User: A phenylalanine sits in a loop near the N terminus of my target, the bacterial HigA family addiction module antidote protein, at an otherwise largely helical site. What suits an 81-residue minibinder there?

Target: MFKNGMRPVHPGECLREDYLLPLQMSVAALAKALGLPLTRVEDIVGERCGLTNDTVTRLARYFDTTPQFWMALQAEYDLRVAEIEDEVRWMNRCKSSRLPLKLLY

Starting binder: SAEDLVKEFEKEGKQLVKDLVDSGKASLRDIFEAVRALTKEYVPKIVEELKDDPERTFKVLKMLFKVHAEILRPVEEMMLQ

This is the structural model for those sequences.
């Protein structure tokens, strides 16, 4: 049983919504500033991949945050996703009716 | 001044996060969305204060986002436990 407010916070959501949009900074501009491939930053912002340690250090340096901030976001996201997937597996074993997985995100 | 707006954001943001954490009822998402809403309130005010200097505006907004991460430090500590 999950409320809408229980959707995990991906680090890419934070990067997009809390940093890029307010600064009016494009993904391309960020990729150039970080020295990272455009496709890597596009995938992070699109929430298709997470942060590596290298990306964490570059983000922390550019935005003057701690690296621990970004590491913690990634770790919390991974843990929360794993917990949700375990809960869905238990529901599927106990009953044949299913909710689409998209209702859990 | 623009710098005064950043100080107001910091003060208000730290109080907002403290209140949400102390409530014991706010999810991580609730806290991020609340701070995001506060950021959206302050950014237009800062831009108006700096309206004829885009390069200075960018520098001040970057300072604002350093402060944004500092506002969320109690949440960072919760996540690392």

Expert: We can compare each candidate with the baseline, meaning the best design so far. All structures and binding effects here are computed predictions, not laboratory measurements.

User: Would the binder with K62M+H68R outcompete the starting design?

Expert: Yes, it is predicted to win by a wide margin. On binder helix 3, M62 gives up a hydrogen bond to the backbone of target Y62 but lies against both Y62 and F63. Binder R68 trades a hydrogen bond with target Y19 for a salt bridge with D18. Either replacement could be responsible, and both enter the baseline.

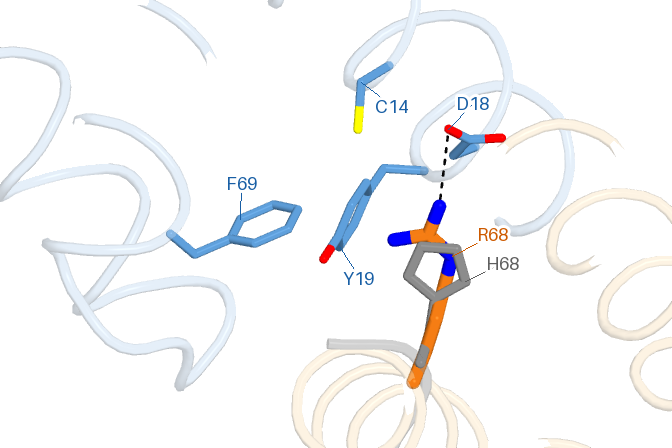
H68R beside target C14, D18, Y19 and F69, with the old side chain gray, the new one orange and target residues blue. Dashes in these pictures mark polar contacts in a single prediction; some don't hold up in repeat predictions, and the text doesn't count them.

User: Does E33K+R68H make the binder stickier?

Expert: No, it is modelled as far less sticky. On binder helix 2, K33 removes a negative charge near target E13 but finds no lasting partner. Binder H68 regains the hydrogen bond to target Y19 at the expense of the D18 salt bridge. That trade may be the problem, though the two replacements are not separated here.

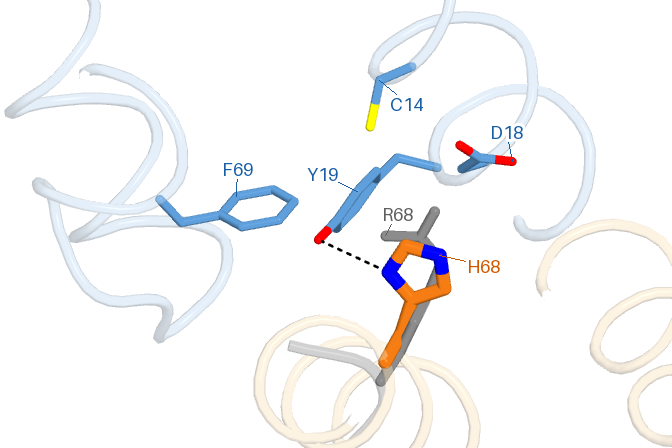
R68H with target C14, D18, Y19 and F69.

User: Is R36H+F65M a gain, a loss or neutral for binding?

Expert: A large predicted loss. From helix 2, binder R36 forms salt bridges with target E13 and D18, whereas the shorter histidine reaches only D18, with a hydrogen bond. Binder M65 keeps target P22 and L23 but loses Y19, and the binder shifts position. Either replacement could contribute.

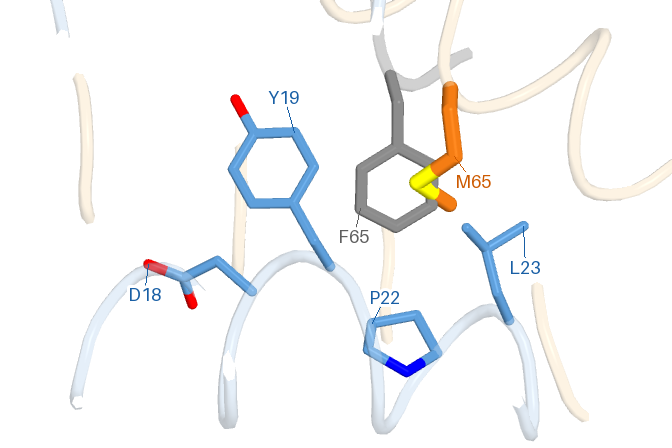
F65M with target D18, Y19, P22 and L23.

User: Would V75L outcompete the baseline?

Expert: No, it is expected to lose badly. Binder V75, on helix 3, rests against target F2, the loop phenylalanine. Leucine makes no stable contact, and binder L28 and I31 lose F2 too. Both side chains are hydrophobic, so valine's compact shape probably matters.

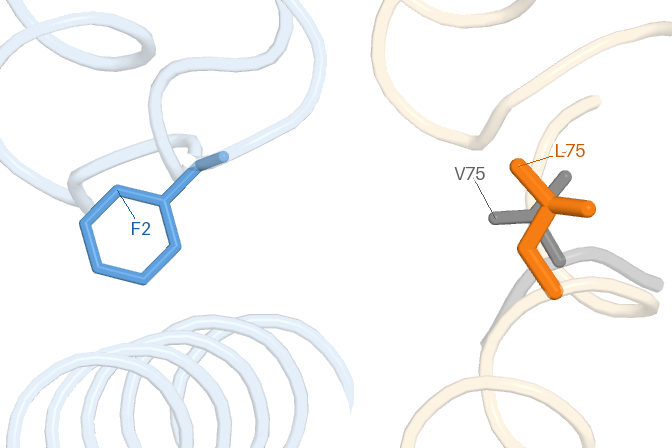
V75L beside target F2.

User: Is the binder stickier with R68N?

Expert: No, much less sticky in the prediction. Short, neutral asparagine only grazes target Y19 and cannot form the salt bridge with D18. This isolates binder position 68 and suggests that arginine's reach and charge both count.

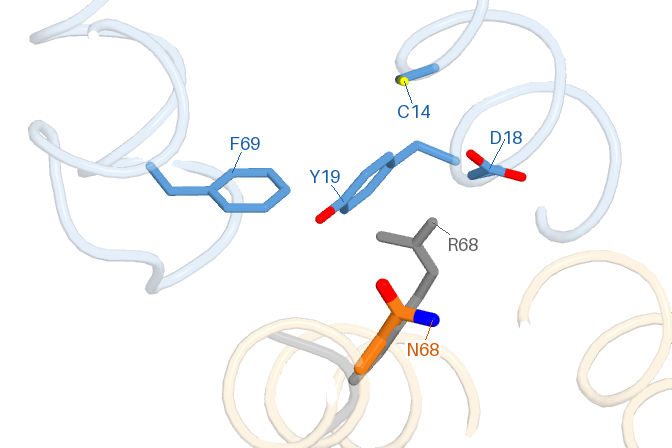
R68N near target C14, D18, Y19 and F69.

User: How would you label L28A+R68H: gain, loss or neutral?

Expert: A large computed loss. Binder L28, on helix 2, touches target F2 and V9, and alanine holds neither. Binder H68 again lacks the salt bridge to target D18. With two patches disturbed, the cost cannot be divided between them.

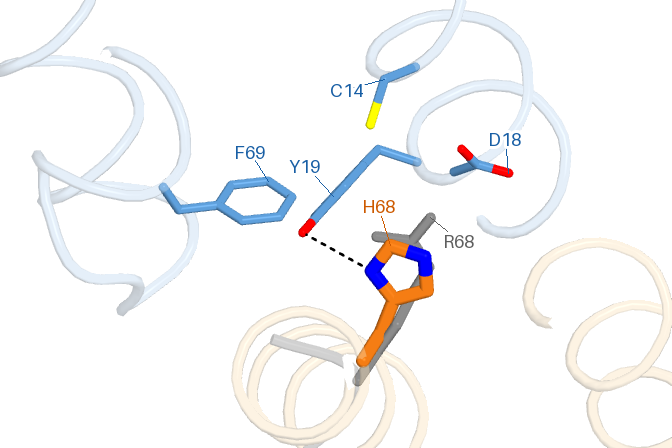
R68H, from this pair, with target C14, D18, Y19 and F69.

User: Would L28V beat the baseline to the target?

Expert: No, it is predicted to lose. Valine leaves target F2 and V9 and merely brushes E76, while binder I31 and V75 also lose F2. Leucine's extra length seems to help hold this hydrophobic cluster together.

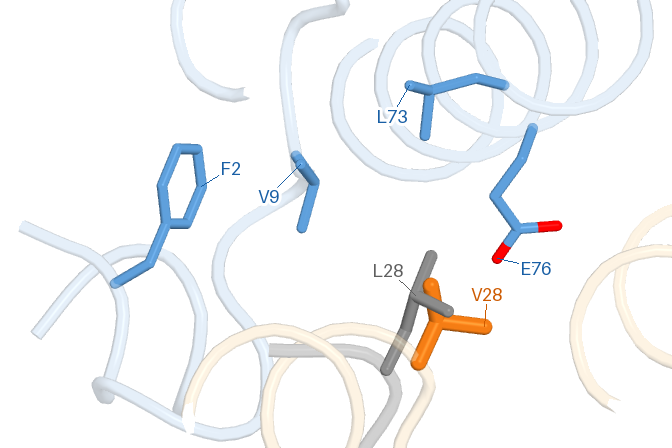
L28V with target F2, V9, L73 and E76.

User: Does R29D make it stickier?

Expert: No, it is computed to be far less sticky. Binder R29, on helix 2, hydrogen bonds to the backbone of target R7, lies against R7 and V9, and forms a salt bridge with E13. With aspartate, the binder cannot be placed reliably. Repulsion from target E13 is a reasonable guess, but there are no dependable contacts to check.

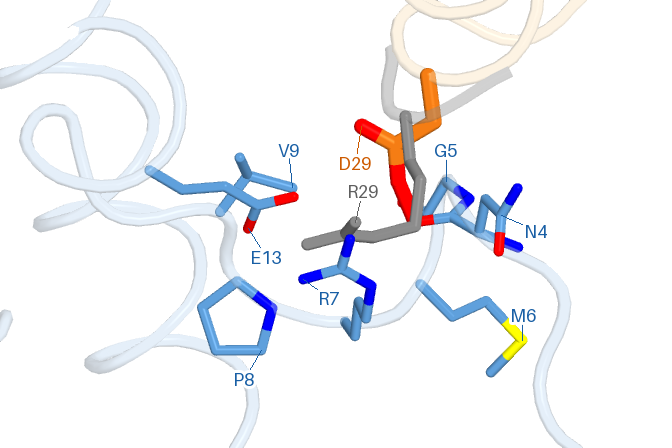
R29D with the target loop from N4 to V9, and target E13.

User: Gain, loss or neutral for K66R?

Expert: Neutral, as predicted. At this helix 3 position, either side chain lies against target D64 and forms a salt bridge with it. Arginine apparently adds nothing, and the baseline keeps K66.

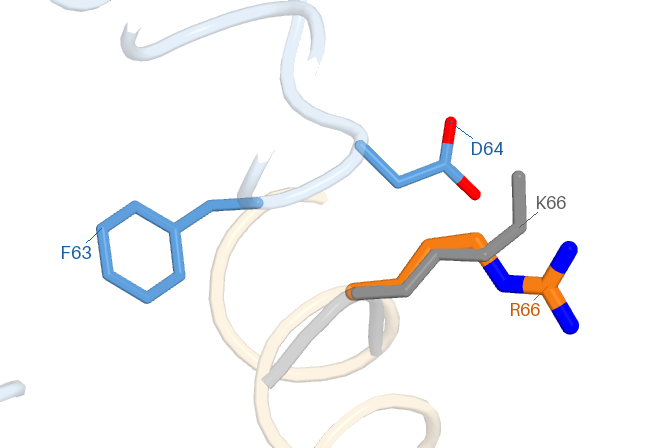
K66R beside target F63 and D64.

User: Would K66L outcompete the baseline?

Expert: No, it is expected to fall far behind. Leucine cannot form lysine's salt bridge with target D64, and no trustworthy arrangement of the complex emerges. Since arginine is tolerated, positive charge looks like the requirement.

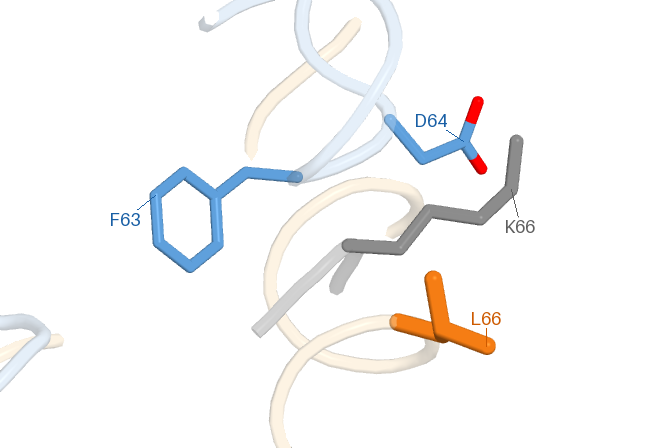
K66L beside target F63 and D64.

User: Does L28E improve stickiness?

Expert: No, predicted binding drops sharply. Glutamate abandons target F2 and V9 and sits against E76, another negative charge. Binder I31 loses target F2 as well. Repulsion on top of lost packing may explain why this fares worse than valine.

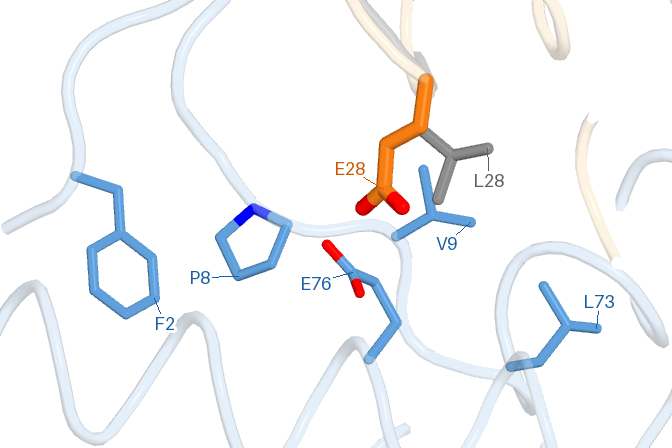
L28E among target F2, P8, V9, L73 and E76.

User: Which label fits R29K+R73Q: gain, loss or neutral?

Expert: Loss, and a large one in the model. Binder K29 keeps the charge but only skims target V9, without the R7 backbone bond or E13 salt bridge. On binder helix 3, Q73 loses a marginal contact with target T66. Position 29 seems the likelier cause, although it is not isolated.

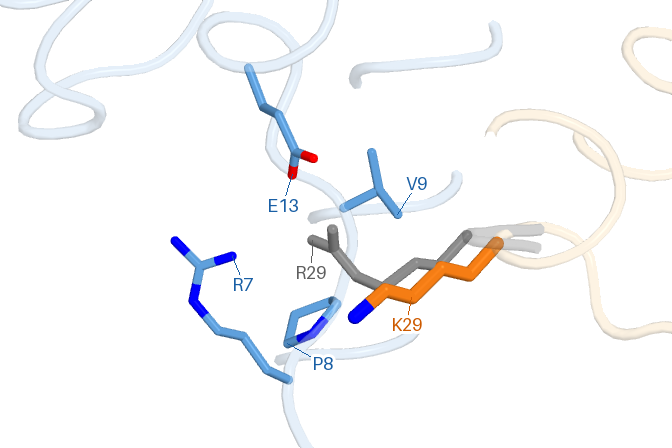
R29K with target R7, P8, V9 and E13.

User: Would M79V win against the baseline?

Expert: No, it is modelled as the weaker binder. Near the end of helix 3, binder M79 spans target F2, A72, L73 and E76. Valine retains only A72 and E76, suggesting that a long, flexible side chain is needed to reach both the target's loop and its helix.

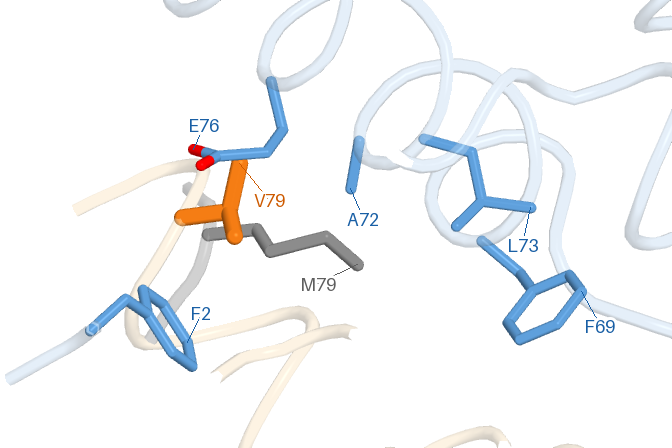
M79V with target F2, F69, A72, L73 and E76.

User: Is M62Q any stickier?

Expert: No, less sticky by prediction. Methionine lies against target Y62 and F63, while glutamine, similar in length but polar, finds no consistent contact. This aromatic patch appears to prefer a nonpolar partner.

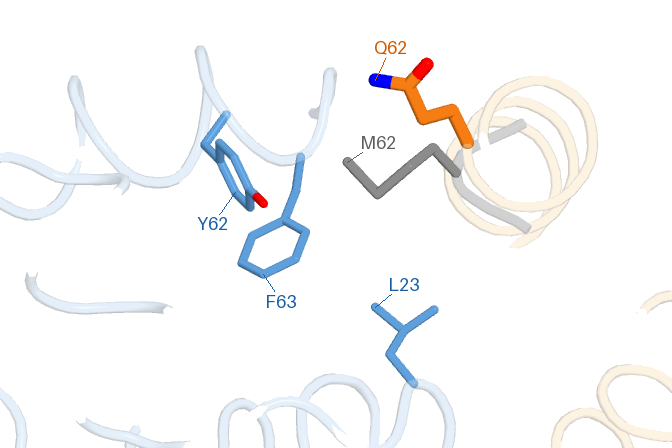
M62Q near target L23, Y62 and F63.

User: Does R29M count as a gain, a loss or neutral?

Expert: A large modelled loss. Methionine cannot reproduce arginine's bonds to target E13 and the R7 backbone. The binder settles differently, with M29 against target E76 and binder L28 off target F2 and V9. Arginine's polar contacts probably help set the binder's orientation.

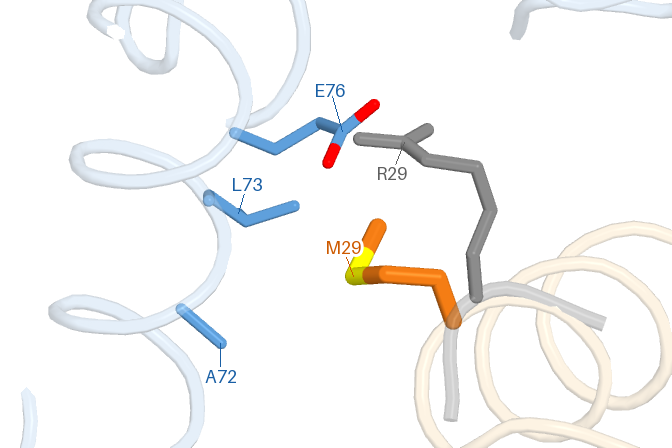
R29M near target A72, L73 and E76, with the old binder laid onto the new pose.

User: Would F65L outcompete the baseline?

Expert: Yes, it is predicted to win, and L65 joins the baseline. On helix 3, leucine keeps target Y19 and L23 while releasing P22, and binder F58 and M62 now reach target L23. The smaller side chain may let its neighbors settle closer, but those new contacts also appear in losing candidates, so they cannot fully explain the gain.

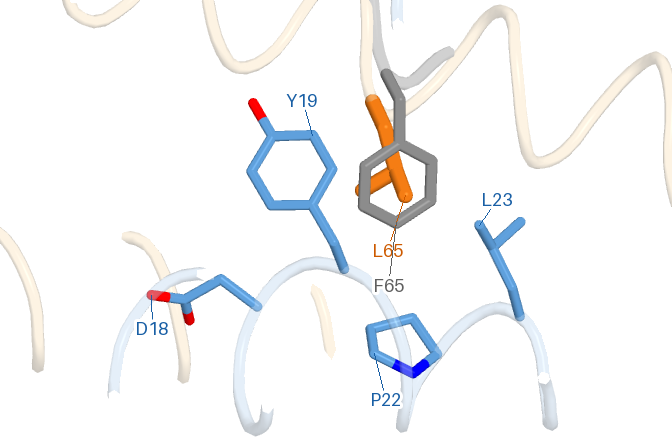
F65L with target D18, Y19, P22 and L23.

User: Does L65W make this baseline stickier?

Expert: No, it is expected to be far less sticky. Tryptophan adds contact with target P22 and a hydrogen bond to the D18 backbone. However, binder R36 loses its salt bridge to target E13, and binder F58 loses target L23. The bulky ring seems to gain contacts at its neighbors' expense.

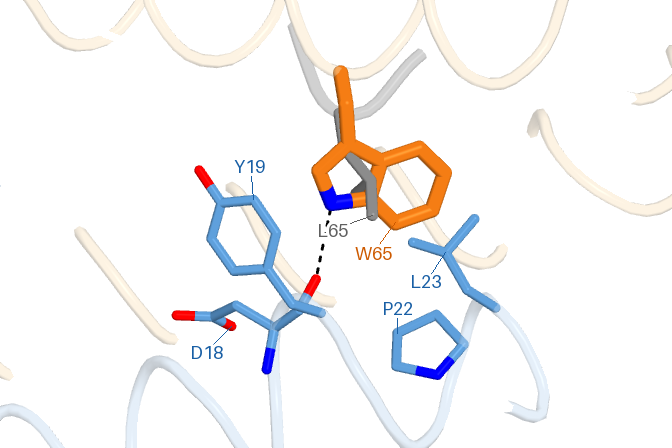
L65W with target D18, Y19, P22 and L23.

User: And F58L+L65G: gain, loss or neutral?

Expert: A predicted loss. Binder F58, on helix 3, covers target L23 and M25, whereas leucine hardly reaches L23. Binder G65 has no side chain and keeps only a trace of contact with target Y19. Both replacements thin the packing, and glycine may also loosen the helix.

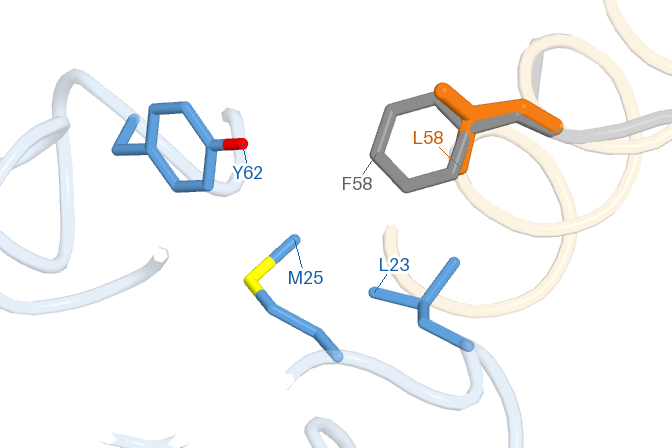
F58L near target L23, M25 and Y62.

User: Would A26V outcompete the baseline?

Expert: Plausibly not, as the predictions look evenly matched. This binder loop residue makes a backbone-to-backbone hydrogen bond with target K3 whichever side chain it carries. Binder S27 loses its contact with target K3 at no evident cost, and A26 stays.

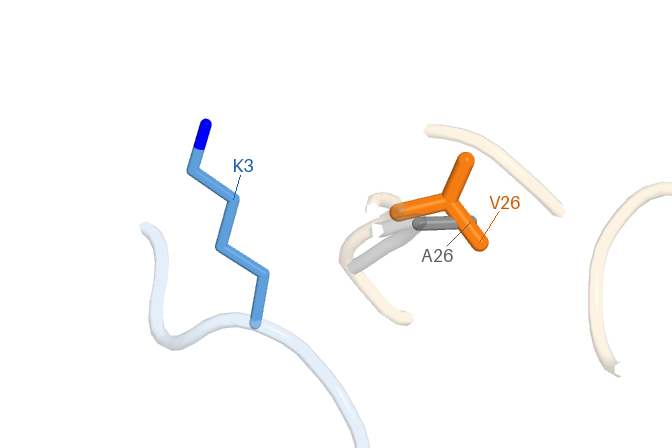
A26V beside target K3.

User: Which design comes out best overall?

Expert: The one carrying K62M+H68R+F65L, which is predicted to bind far better than the start and has a confidently modelled interface.

Its sequence: SAEDLVKEFEKEGKQLVKDLVDSGKASLRDIFEAVRALTKEYVPKIVEELKDDPERTFKVLMMLLKVRAEILRPVEEMMLQ

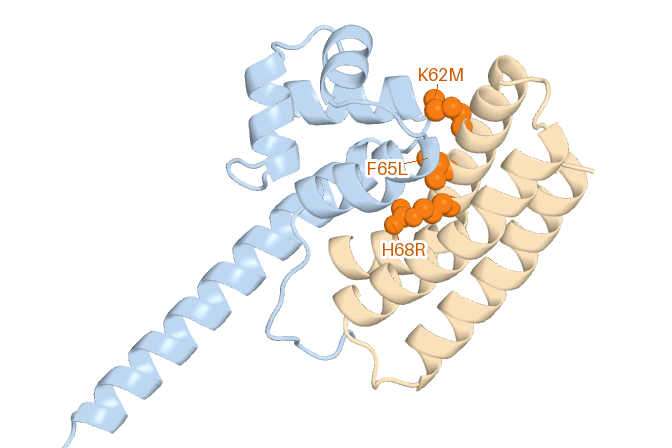
The whole final complex, with the target pale blue, the binder pale orange and side chains that differ from the start as orange spheres.

User: What does this target want from a binder?

Expert: The predictions favor long, positive side chains facing its acidic residues: binder R29 at target E13 and the nearby loop backbone, binder R68 at target D18, and lysine or arginine at binder position 66 for target D64. Binder R36 spans target E13 and D18, though its contribution is never isolated.

They also favor two closely fitted hydrophobic patches. Binder L28, I31, V75 and M79 gather around target F2, while binder F58, M62 and L65 cover target Y19, L23, M25, Y62 and F63. Binder F32, never varied, adds packing against target C14, F69 and L73.

The predictions argue against removing the salt bridges, placing an acid at binder position 28 or 29, or making position 62 polar. Shape appears to matter as well as hydrophobicity, so they disfavor shortening binder L28 or M79 and enlarging V75, and they prefer leucine to an aromatic ring at position 65.